Nanobody variants against an actinomycete sulfur carrier protein

The target was a sulfur carrier protein from Actinomycetes: MSGGDQAHGTGRARLRITLNGEPHDADPGTTVRGLVEHVTGHRVGDDGHRPDGGRLGVAVAVDETVVPRSRWSARTLVDGERVDVVTAVQGG

The starting nanobody, numbered sequentially along the chain, was: DVQLQASGGGSVQAGGSLRLSCVASQNISRFNLLGWYRQVPGSQRERVALILGGLTQYAGSVEGRFTISRDNAKNSIYLQMNNLKPEDSAVYYCRAVDDRGYWGQGTQVTVSS

All structures and binding effects described here were computational predictions, not experimental measurements.

1. L55→Y ranked lower than the starting design. In the binder's CDR2, L55 had packed against target V58, V86, T87 and A88, whereas the tyrosine variant could not be placed reliably. A rigid ring with a polar tip probably suited this largely nonpolar patch less well than leucine.

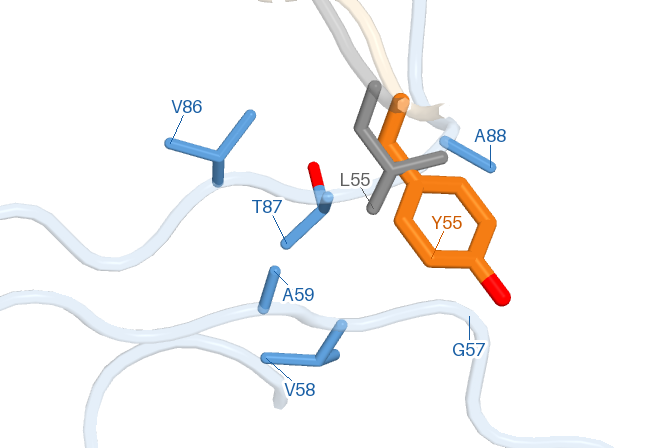
L55→Y beside target V58, V86, T87 and A88, with the old side chain gray, the new one orange and target residues blue. Each close-up shows one of several predicted models, with close polar atoms joined by dashes; the text counts only contacts that most of the models share.

2. L50→I/L52→I/T56→L, all in CDR2, was predicted to destabilize the complex greatly, leaving its arrangement uncertain. L50 had rested on target D84 and L52 on target A59, V60, A61 and V86, while T56 only grazed the surface. Isoleucine branches closer to the backbone than leucine and may have disturbed the packing, but no single swap could be blamed.

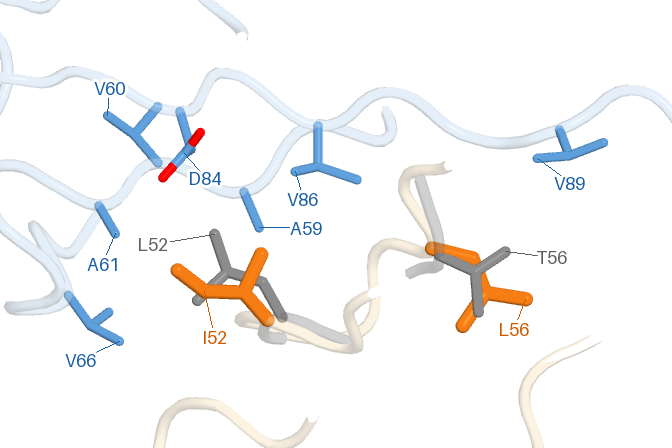
L52→I and T56→L overlaid on the earlier pose, near target A59, V60, A61 and V86.

3. T56→Y came out far behind in the prediction. The threonine had only brushed target V86, T87 and V89, yet replacing it left no dependable binding mode. Those faint contacts did not explain so large an effect.

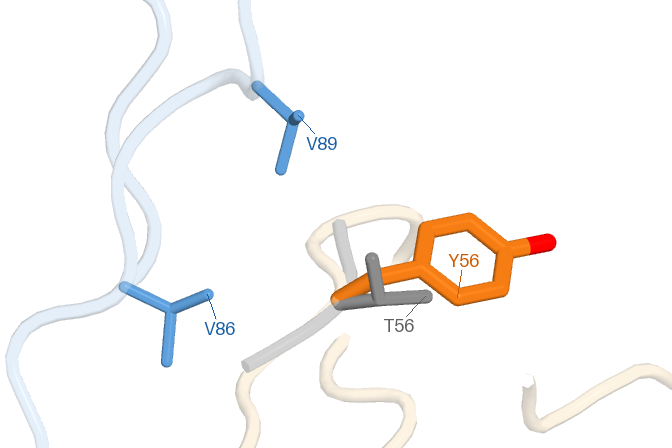
T56→Y overlaid on the earlier pose, near target V86 and V89.

4. With L52→W, predicted affinity decreased sharply. Leucine had fitted against the small nonpolar side chains of target A59, V60, A61 and V86, and no convincing complex emerged with tryptophan. Its double ring was probably the wrong size and shape for that spot.

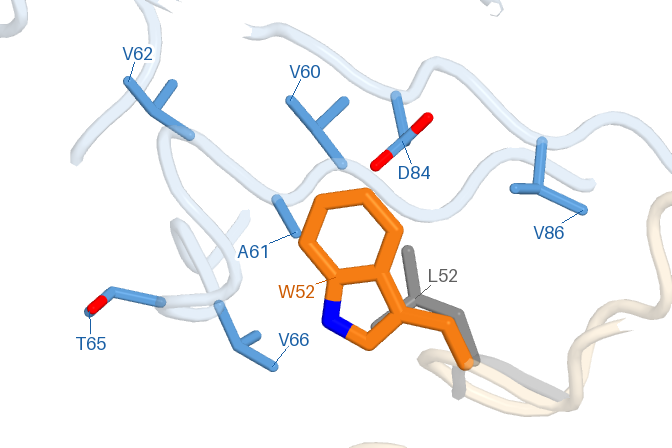
L52→W overlaid on the earlier pose, near target V60, A61, V66 and V86.

5. Q57→R, in CDR2, ranked far higher and became the baseline. Glutamine had hydrogen-bonded to the backbone of target V85 and packed on V86. Arginine gave up that bond, kept V86 and also lay against target N20 and Q90. Elsewhere, binder R47 lost its hydrogen bond and packing with target N20, while binder R95 added packing on target E64. The new arginine formed no salt bridge, so its longer reach was a likelier source of the gain than charge pairing.

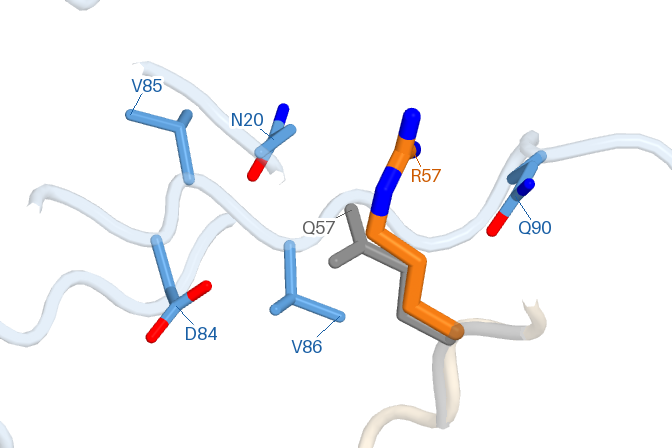
Q57→R among target N20, D84, V85, V86 and Q90.

6. N32→P/L33→Q/G53→L was computed to be favorable and, with R57 retained, became the baseline. The CDR1 swaps kept their partners, with P32 on target V66 and Q33 on target E64. In CDR2, G53 had scarcely reached target A59, whereas leucine packed on both A59 and V66. Binder L55 also picked up target A59, and binder R95 lost its added packing on E64. Fuller coverage of the nonpolar surface plausibly helped, although the three swaps were not tested separately.

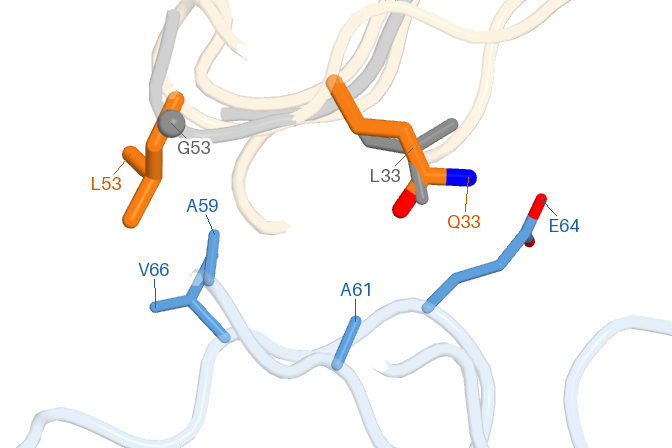
L33→Q and G53→L beside target A59, A61, E64 and V66.

7. L55→M was computed to be strongly unfavorable against the new baseline. L55 had by then been packing on target V58, A59, V86, T87 and A88, and the methionine variant found no well-defined position. Methionine is nonpolar and similar in size, but unbranched and more flexible, which suggested that shape mattered here.

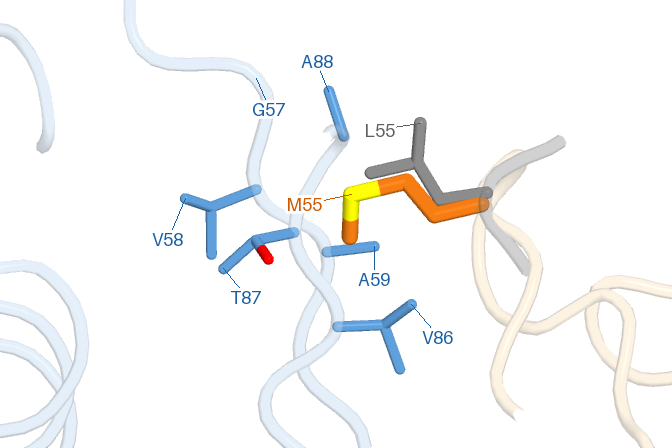
L55→M overlaid on the earlier pose, near target V58, A59, V86, T87 and A88.

8. P32→I/L53→I/L55→F ranked much lower, with no trustworthy model of the complex. P32 and L53 had shared target V66, and L53 and L55 had shared target A59. All three replacements were hydrophobic, so altered shape was a plausible cause, though their separate effects were unknown.

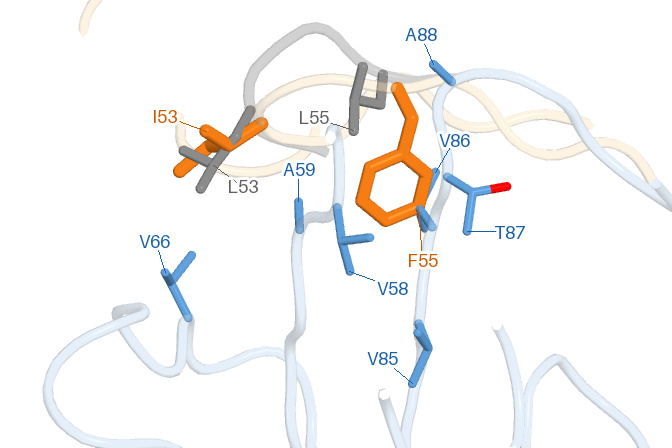
L55→F and L53→I overlaid on the earlier pose, near target V58, A59, V66 and V86.

9. Predicted affinity decreased steeply with L52→I/T56→Y/Y58→H, and the binder's placement became uncertain. The swaps changed the leucine on target A59, V60, A61 and V86, the lightly touching threonine, and a CDR2 tyrosine whose backbone hydrogen-bonded to target Q90. Histidine could in principle make the same backbone bond. T56→Y had already been costly in the starting design and might have sufficed here.

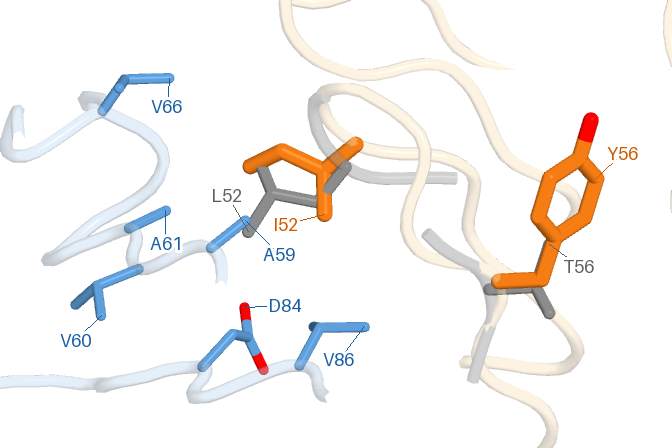
L52→I and T56→Y overlaid on the earlier pose, near target A59, V60, A61 and V86.

10. L53→I/L55→V/Y58→D fell far behind the baseline in the prediction, and its docking was unreliable. Two leucines that met at target A59 became beta-branched residues, which carry their bulk next to the backbone. Aspartate also put a negative charge at the position whose backbone had bonded to target Q90. Any of these changes could have contributed.

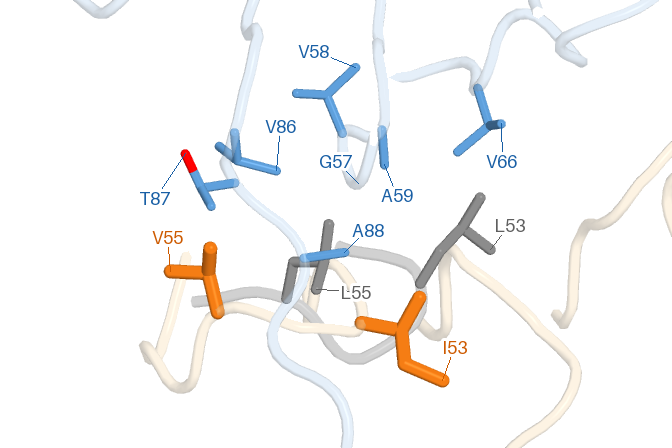
L55→V and L53→I beside target V58, A59, V66, V86, T87 and A88.

11. T56→S was predicted to destabilize the complex substantially. Threonine had made only glancing contact with target V86, T87 and Q90, and serine made no steady contact at all. The binder shifted, and its L55 lost packing on target T87. Since both a smaller and a larger side chain fared poorly, threonine may have helped hold CDR2 in shape.

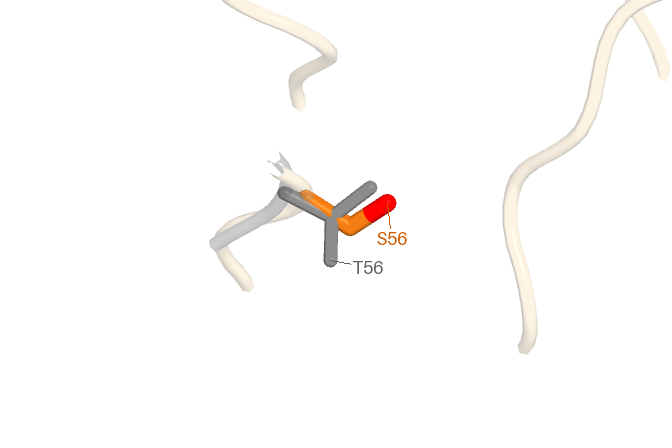
T56→S with the old binder overlaid on the new pose, and no target residue close enough to draw.

12. T56→L/Y58→F/V97→A ranked far lower and yielded no credible binding geometry. Besides replacing the threonine, it removed the hydroxyl of Y58, whose bond to target Q90 had used the backbone, and shortened a CDR3 valine that had packed on target E64. The sensitivity of position 56 made that swap a suspect without clearing the other two.

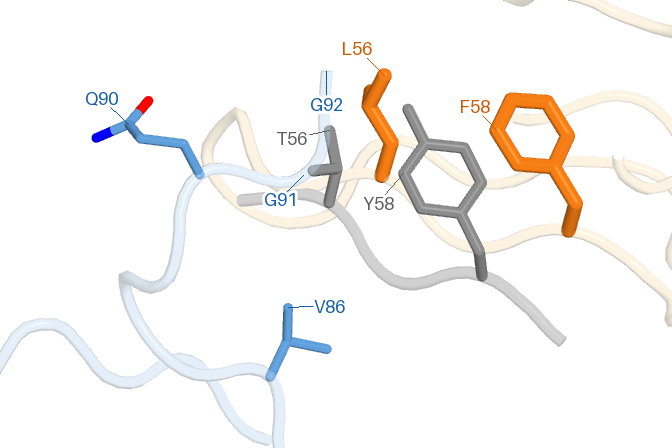
T56→L and Y58→F near target V86, Q90, G91 and G92.

13. L55→I was computed to be highly unfavorable. Leucine's contacts with target V58, A59, V86, T87 and A88 gave way to an ill-defined complex. The two residues are isomers, so the result pointed to the position of the branch rather than to size or hydrophobicity.

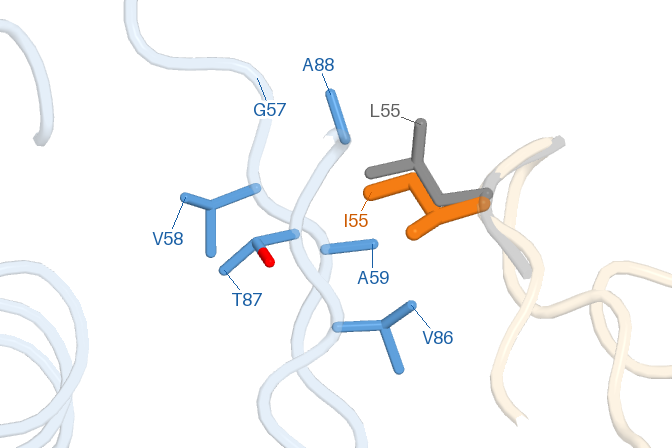
L55→I overlaid on the earlier pose, near target V58, A59, V86, T87 and A88.

14. For L52→A, predicted affinity decreased greatly, and no clear binding mode remained. Alanine was probably too short to span target A59, V60, A61 and V86 as leucine had. Together with the tryptophan variant, this suggested a site needing a close fit.

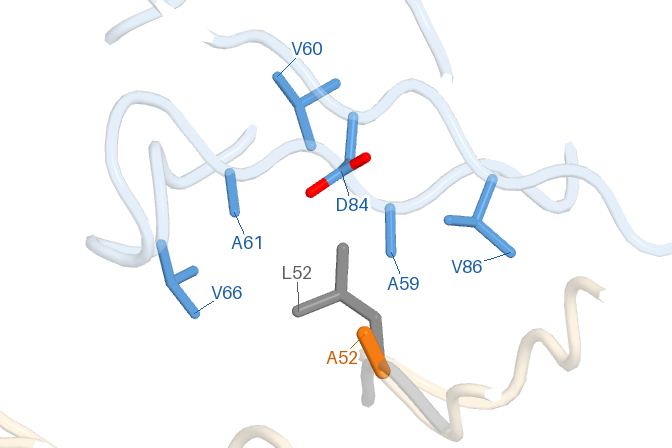
L52→A overlaid on the earlier pose, near target A59, V60, A61 and V86.

15. L52→G/L53→V/R95→G came out far behind in the prediction and could not be positioned with confidence. It removed the L52 side chain, shortened the residue lying on target A59 and V66, and eliminated the CDR3 arginine that had formed a salt bridge with target E64. The cost of losing that bridge could not be separated from the CDR2 changes.

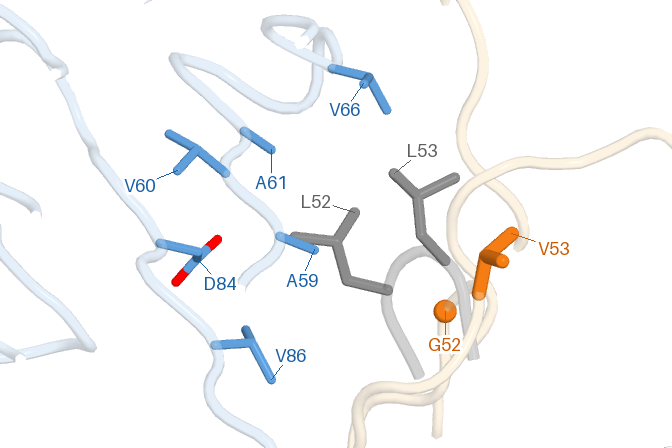
L52→G and L53→V overlaid on the earlier pose, near target A59, V60, A61, V66 and V86.

16. T56→Y, this time made in the updated baseline, again ranked much lower. Threonine's slight contacts with target V86, T87 and Q90 were replaced by an unresolved interface. The swaps carried forward had evidently not made this position tolerant of tyrosine.

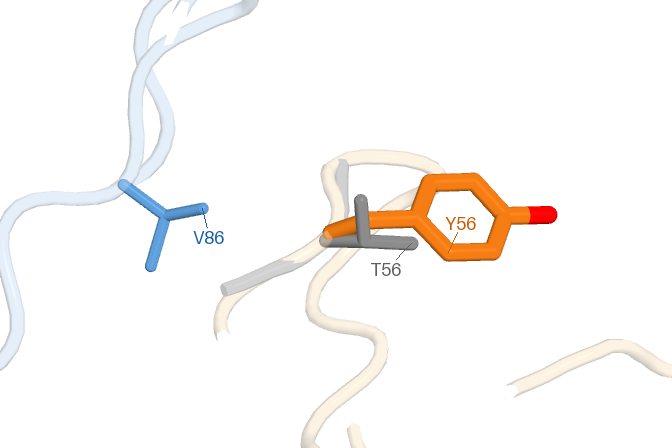
T56→Y overlaid on the earlier pose, near target V86.

17. L53→V was predicted to destabilize the complex severely. Leucine had bridged target A59 and V66, whereas the valine variant had no reliable placement. Lost contact alone was an unlikely explanation, because earlier designs had docked with glycine here. Valine's branch beside the backbone may have strained the loop.

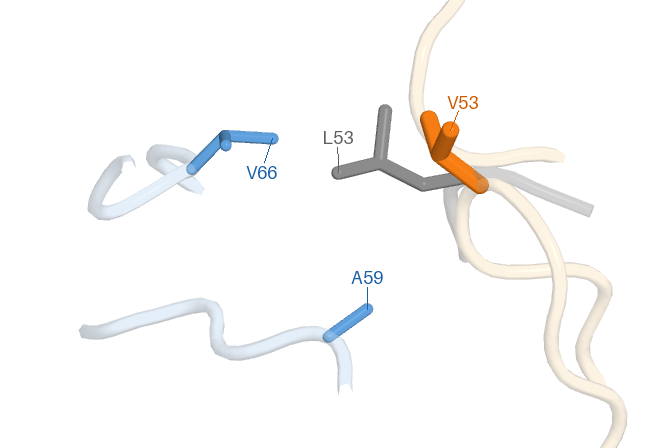
L53→V overlaid on the earlier pose, near target A59 and V66.

The best design was variant 6, which carried N32→P/L33→Q/G53→L/Q57→R. It ranked far higher than the start, and its interface was predicted with confidence.

Its sequence was: DVQLQASGGGSVQAGGSLRLSCVASQNISRFPQLGWYRQVPGSQRERVALILLGLTRYAGSVEGRFTISRDNAKNSIYLQMNNLKPEDSAVYYCRAVDDRGYWGQGTQVTVSS

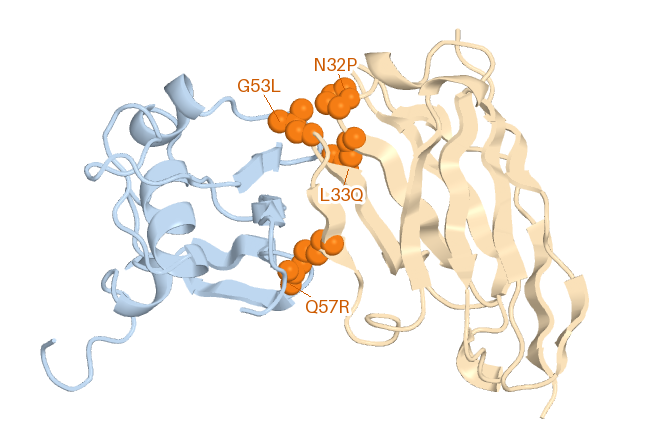
The final complex, with the target pale blue, the binder pale orange and the side chains that differ from the start as orange spheres.

For this target, the predictions favored a cluster of CDR2 leucines over a nonpolar surface. Binder L52 covered target A59, V60, A61 and V86, L53 covered A59 and V66, and L55 covered V58, A59, V86, T87 and A88. Binder P32 added packing on target V66. The clearest single gain came from a long arginine at binder position 57, reaching target N20, V86 and Q90.

Around this core, the favored design paired arginines with the target's acids: binder R47 with D84 and R95 with E64. Binder L50 also packed on D84, and Q33 and V97 on E64. Target Q90 made hydrogen bonds with the backbone of binder Y58 and with framework E63. None of these surrounding positions was tested alone.

The predictions argued against treating hydrophobic residues as interchangeable. They disfavored aromatic, unbranched or beta-branched replacements for L55, much larger or smaller residues at 52, and beta-branched residues at 53. They also favored keeping T56, since every variant that replaced it ranked far lower despite its minimal contact with the target.